The target was a NUDIX hydrolase from Mycoplasmatota.

Target sequence: MKKDKLLYFTPWLSLYETEKGFIYSERRNIDSVAILCYRIIDNQREFLVHFQPLPEIKEKQKWDDCFPSPITGAIEENETYLQTAIRETFEEAGIFVTENNLIKSFRMLASTQSNEIVHGFIFDVTNLKQENPITDGSIFEQVSYNKWYSEIEFKKMVKNELTIASLAYLYYKLIEN

Starting binder sequence: MIDDSFANILISAAKRKGPKAAKRLLKAAADALKSEVGDIDLSNDDDMAEFLIKYFGFKDEEAVKEFLKLINK

Modelled complex:
Amino acid sequence: MKKDKLLYFTPWLSLYETEKGFIYSERRNIDSVAILCYRIIDNQREFLVHFQPLPEIKEKQKWDDCFPSPITGAIEENETYLQTAIRETFEEAGIFVTENNLIKSFRMLASTQSNEIVHGFIFDVTNLKQENPITDGSIFEQVSYNKWYSEIEFKKMVKNELTIASLAYLYYKLIEN
Amino acid sequence: MIDDSFANILISAAKRKGPKAAKRLLKAAADALKSEVGDIDLSNDDDMAEFLIKYFGFKDEEAVKEFLKLINK
Repeated sequence: MKKDKLLYFTPWLSLYETEKGFIYSERRNIDSVAILCYRIIDNQREFLVHFQPLPEIKEKQKWDDCFPSPITGAIEENETYLQTAIRETFEEAGIFVTENNLIKSFRMLASTQSNEIVHGFIFDVTNLKQENPITDGSIFEQVSYNKWYSEIEFKKMVKNELTIASLAYLYYKLIEN
Repeated sequence: MIDDSFANILISAAKRKGPKAAKRLLKAAADALKSEVGDIDLSNDDDMAEFLIKYFGFKDEEAVKEFLKLINK
């Protein structure tokens, strides 16, 4: 048997089994973007950190306790990965970027038991206007927020707190030389 | 100069988050391009169509008309 077997289907997330018996999840449209924006103020870098509730994570005290994350989003069929990143940065952070703001792009694996490839983007948004994010009115988006961190505070946060792992990896890719 | 990629972004924003989101993105892009193109009256359909074709990479007036249907209330 050459094709993976569908075990369970939802419109958003499905389970598959490979010919050799490995079970994995597949998201609608499969891949995603992860975005780190920074700006320079008084010769110091600040990083925009997104916070989202992650209702599947049961470690928290309240359902709307949020975790630090990059800006993320699923790709769209009719968009390139860069196009998705530009649109998501505007929708989630209120910042309009172009390819002229792109510092680095790269790929990473999301996790084991997932076929998602995450496309990372780092934007320099120094002197760009920031508007309010666009929300669809869901309770999960309503409790989500962004916060600017100094580089020192950002490093302390990724060292000491439970975060989406790509947040630290995006920072590593920025500084790696 | 913005290429065809921004037409896709505007269309996707309208489909995902509705016409208001696409209009906000269009306005943000127009503001970013202001030094190159001057002030654009986005409430004027002819000016908007010219802007979308020339700077956002919409293929022709038919593509613009389809997009305008998407973002009109």

All structures were computer models, and every effect on binding was predicted from them rather than measured.

Trial 1 made the substitution A32G in the binder's second helix, where alanine rested against the target's F96. Predicted affinity decreased, and the starting sequence remained the working design. The variant could not be placed reliably on the target. Glycine removes the methyl group and favors helices less than alanine, either of which may have mattered.

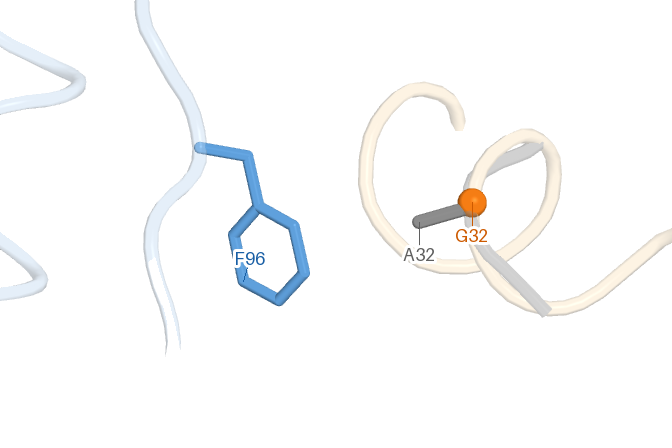
A32G beside target F96, with the old side chain in gray, the new one in orange and target residues in blue. The close-ups each come from a single predicted structure, whose polar contacts are dashed; only those that persist from model to model count as bonds in the text.

Trial 2 tested I9Q/R16Y in the first helix. I9 lay against target Q83, I86 and R87, while R16, though close to the target's positive R87, formed salt bridges with E76, E88 and E91. The pair was predicted to be severely damaging and was dropped. No dependable binding arrangement emerged. Losing either hydrophobic packing or the charge that matched those glutamates could have been responsible.

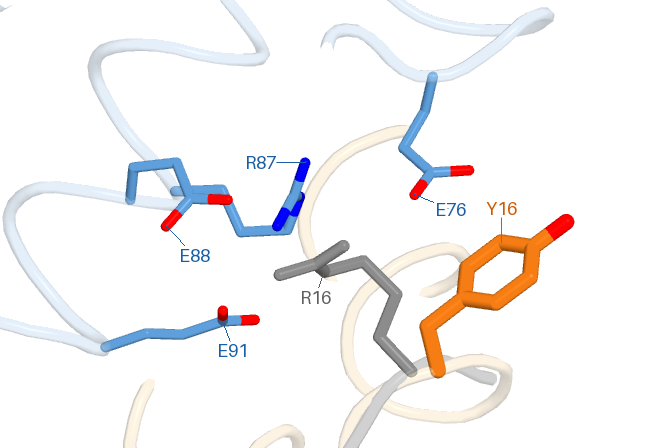
R16Y with target E76, R87, E88 and E91, the variant overlaid on the earlier design's pose.

Trial 3 introduced L25Y in the second helix, where leucine contacted the target's F90 and F96. The variant came out far behind in the prediction and was discarded. Its position on the target was uncertain. Perhaps the larger, more polar tyrosine did not fit among the binder side chains then surrounding it.

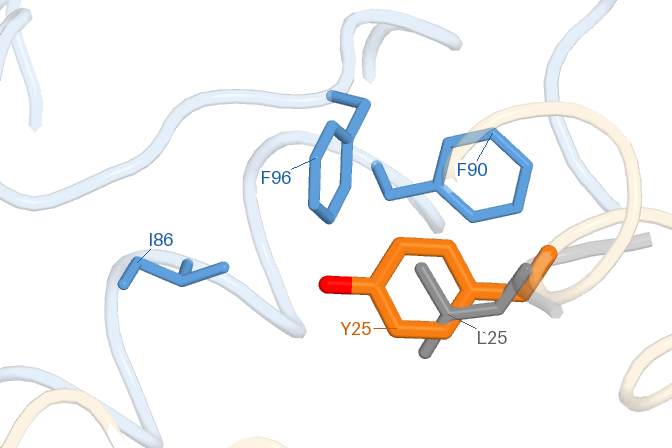
L25Y with target I86, F90 and F96.

Trial 4 combined I9L/L25R, replacing the isoleucine against target Q83, I86 and R87 and the leucine against target F90 and F96. Predicted affinity fell sharply, so neither was kept. Again the model found no convincing placement. A charge beside aromatic, nonpolar surface was a plausible cause, although leucine's different branching at position 9 may have contributed.

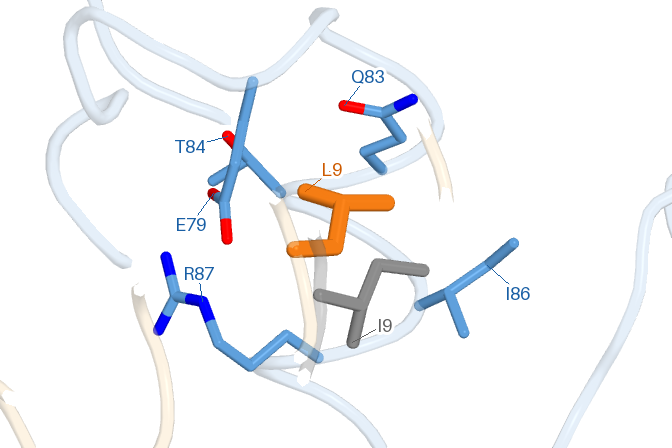
I9L with target E79, Q83, T84, I86 and R87, the variant overlaid on the earlier design's pose.

Trial 5 made K17R/A29E. K17, in the first helix, touched target E91 and I134 and formed a salt bridge with E141; A29, in the second, met target F96. The modelled interface deteriorated greatly, and the pair was set aside. The binding arrangement was unresolved. Arginine preserved the positive charge, making a glutamate beside the phenyl ring the likelier, though unproven, problem.

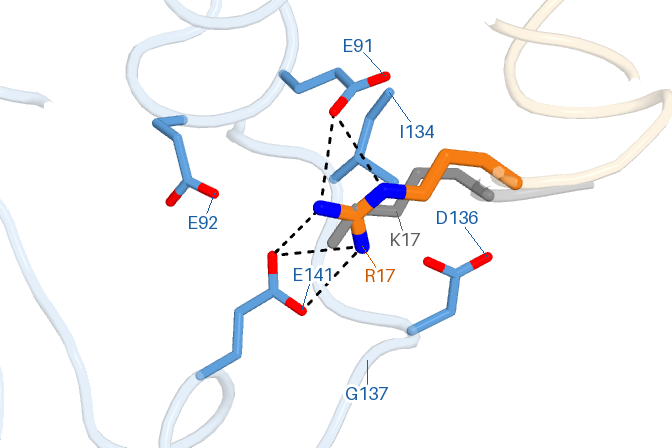
K17R with target E91, E92, I134, D136, G137 and E141.

Trial 6 tested S12N in the first helix, where serine hydrogen-bonded to target E79 and touched R87. Predicted affinity increased, and this became the working design. Asparagine gave up the contact with target R87 but hydrogen-bonded to both N78 and E79, its longer amide side chain apparently suiting this polar loop. Binder D3 also no longer sat near the like-charged target E99.

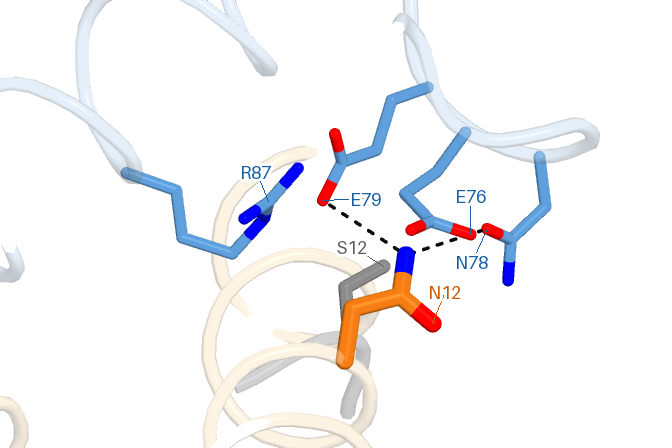
S12N with target E76, N78, E79 and R87.

Trial 7 made N8K in the first helix, replacing an asparagine that lay against target N78 and hydrogen-bonded to its backbone. The substitution was expected to hurt and was not retained. Lysine only grazed target N78, E79 and Q83, so this flexible side chain seemed to surrender a hydrogen bond without offering close packing in return.

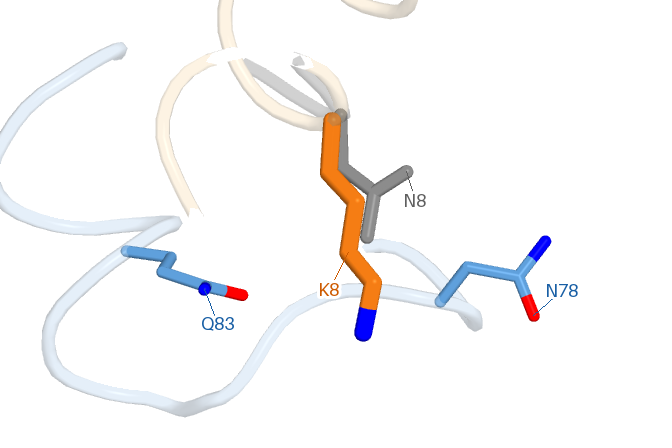
N8K with target N78 and Q83.

Trial 8 introduced D3T/D4V in the binder's N-terminal loop, where neither aspartate had a persistent target contact. The modelled interface improved, and both were carried forward. T3 hydrogen-bonded to target E99 through side chain and backbone, while V4 added a backbone hydrogen bond to E99 and lay against it and I86. Binder I2 also reached target T98. Removing negative charge probably let the loop approach the glutamate, though the individual contributions were not separated.

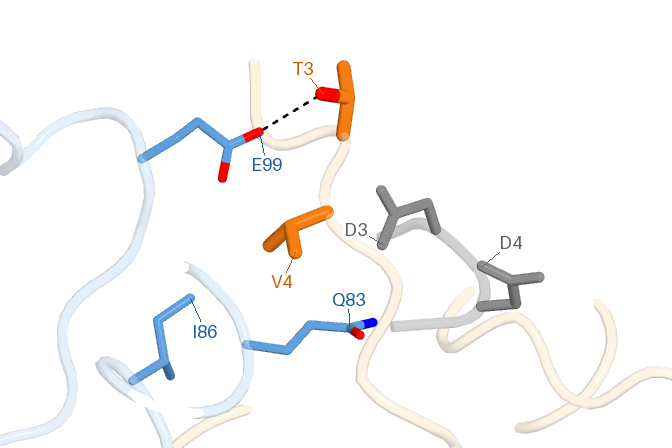
D3T and D4V with target Q83, I86 and E99, the old binder overlaid on the new pose.

Trial 9 combined I9V/A13I/L25Y. I9 then contacted target E79, Q83, I86 and R87, A13 only brushed target R87 and E91, and L25 met target F90 and F96. The combination came out ahead in the prediction and became the working design. V9 retained target Q83 and R87, I13 settled against R87 and E91, and Y25 lay against both phenylalanines.

L25Y alone had been strongly unfavorable in the starting design, so its effect evidently depended on context. Shrinking position 9 while enlarging position 13 may have repacked the helices to accommodate tyrosine, but the earlier accepted substitutions could also have mattered.

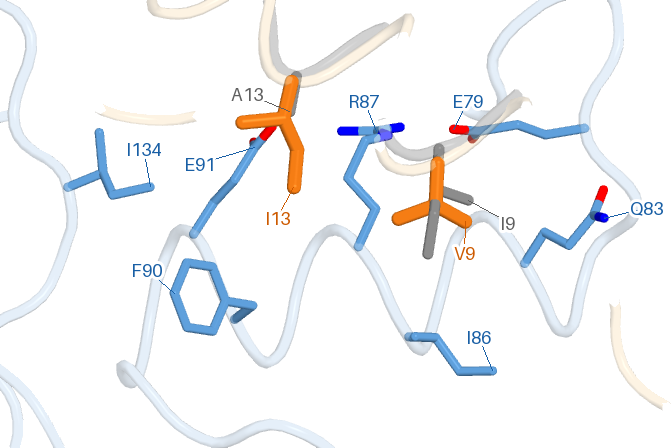
I9V and A13I with target E79, Q83, I86, R87, F90, E91 and I134.

Trial 10 tested T3A/A21G. T3 hydrogen-bonded to target E99, and A21, in the second helix, touched target I134. Predicted affinity decreased, leaving the working design unchanged. A3 had no lasting contact, and G21 scarcely reached target F90 and I134. Binder V4 also lost its backbone bond to target E99, and binder I2 left target T98. The loop seemed to have lost its anchor, although the glycine may have shared the cost.

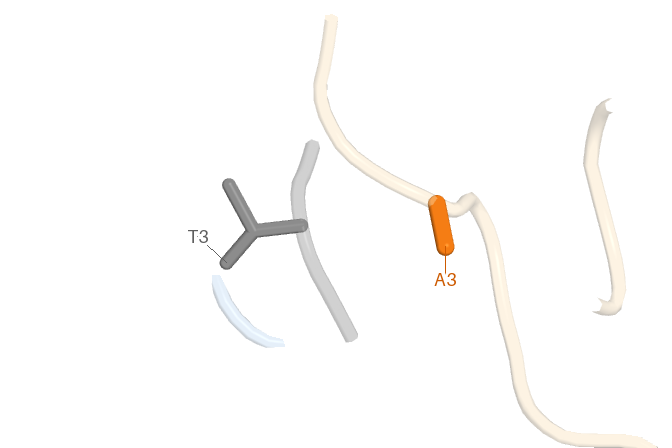
T3A, with the old binder overlaid on the new pose and no target residue near enough to draw.

Trial 11 made S5D/R16L. S5, in the N-terminal loop, had a backbone hydrogen bond with target Q83, and R16 paired with target E76, E88 and E91. The modelled interface deteriorated markedly, and the variant was rejected. D5 preserved the backbone bond, but L16 touched only target E76 and formed no salt bridges. Together with trial 2, this suggested a need for positive charge at position 16, though R16 was never changed alone.

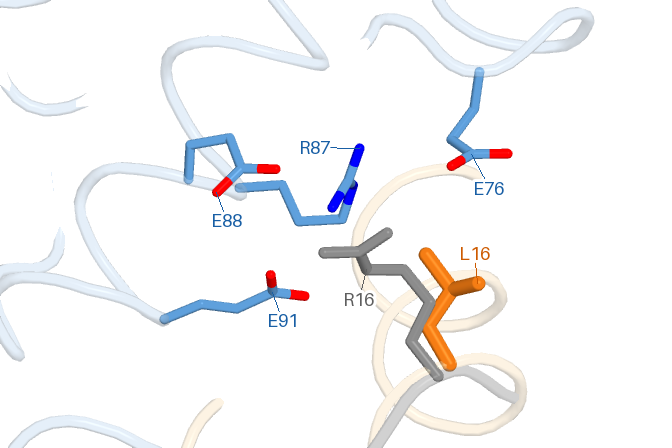
R16L with target E76, R87, E88 and E91.

Trial 12 introduced F6L/N8P near the start of the first helix. F6 contacted target I86, F96 and T98, and N8 hydrogen-bonded to the backbone of target N78. The pair was predicted to be advantageous and joined the working design. L6 kept target I86 and F96, P8 rested against Q83, and binder V9 gained contact with target I86. The hydrogen bond at position 8 was therefore dispensable here. Proline often fits a helix's first turn, and the smaller leucine may have allowed closer packing, but neither was tested separately.

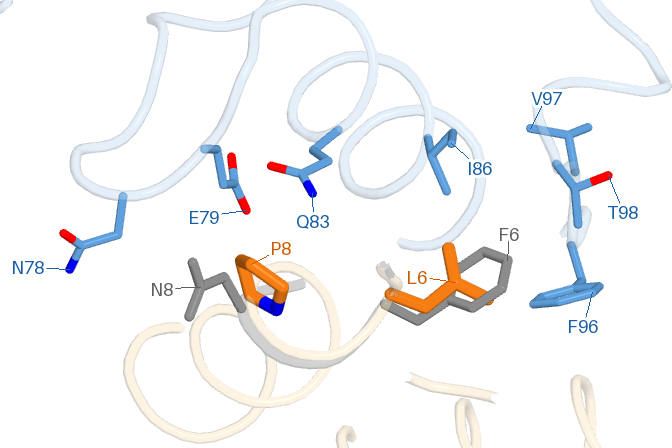
F6L and N8P with target N78, E79, Q83, I86, F96, V97 and T98.

Trial 13 combined P8F/N12Q/A29V. P8 touched target Q83, and A29 touched target F96. N12 by then lay against target E76 and E79, hydrogen-bonding to E79 and the backbone of E77. These substitutions were expected to hurt and were not adopted. F8 contacted target N78 instead, V29 still met F96, and Q12 stayed against E76 and E79 without the hydrogen bonds. Glutamine may have been too long for that geometry, though the other changes could also have contributed.

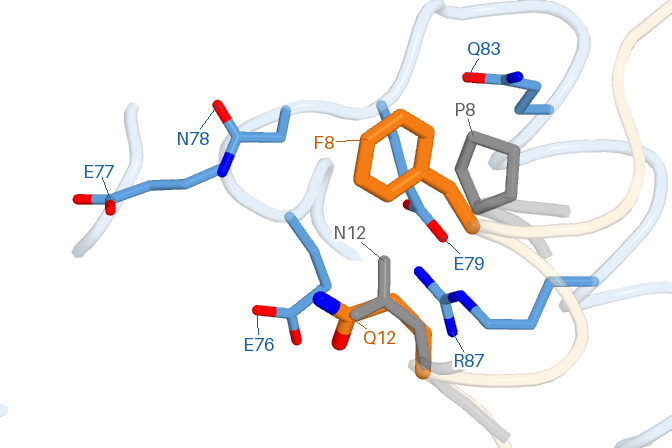
N12Q and P8F with target E76, E77, N78, E79, Q83 and R87.

Trial 14 tested I2L/K15R. I2, in the N-terminal loop, contacted target T98 and E99, while K15, in the first helix, had no consistent partner. Predicted affinity was essentially unchanged, and the working design stayed. L2 kept the same contacts, and R15 only skimmed target N78. Binder K17 gained a salt bridge with target D136, but this brought no evident benefit.

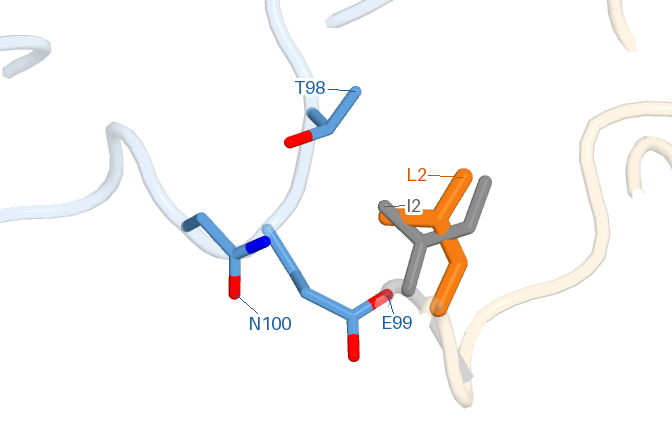
I2L with target T98, E99 and N100.

Trial 15 made I2L alone, again replacing the isoleucine against target T98 and E99. It was predicted to be tolerated but offered no gain, so isoleucine remained. Leucine touched the same residues, suggesting that this site was indifferent to their difference in branching.

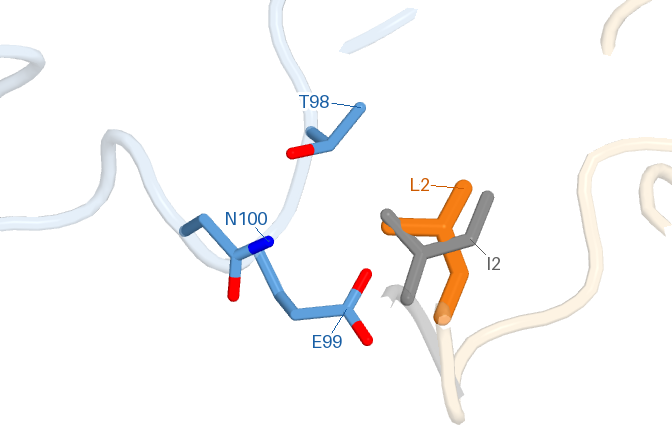
I2L with target T98, E99 and N100.

The best design came from trial 12 and carried D3T/D4V/F6L/N8P/I9V/S12N/A13I/L25Y. It came out far ahead of the start in the prediction, with a confidently modelled interface.

Final binder sequence: MITVSLAPVLINIAKRKGPKAAKRYLKAAADALKSEVGDIDLSNDDDMAEFLIKYFGFKDEEAVKEFLKLINK

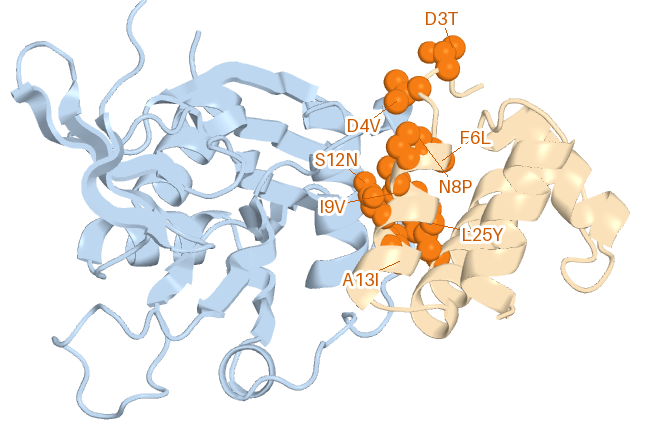
The final complex, with the target in pale blue, the binder in pale orange and side chains differing from the start as orange spheres.

Overall, the predictions favored a hydrophobic binder face against target I86, F90, F96 and the nonpolar stretches of Q83, R87 and E91. It comprised L6, P8, V9, I13 and Y25, with small alanines at 28, 29 and 32, and its larger side chains appeared to work as a set. Around it, they favored binder R16 among target E76, E88 and E91, binder N12 hydrogen-bonding to the target's E77–E79 loop, and uncharged binder T3 and V4 beside target E99. Binder K17 and R24 supplied further salt bridges to target E141 and E131, respectively.

The predictions argued against glycine at binder position 32, lysine at 8, and tyrosine at 25 without supporting changes. Less certainly, because the evidence came from combined substitutions, they also disfavored charge at 25 or 29, aspartates at 3 and 4, glycine at 21, and the loss of T3, N12 or R16.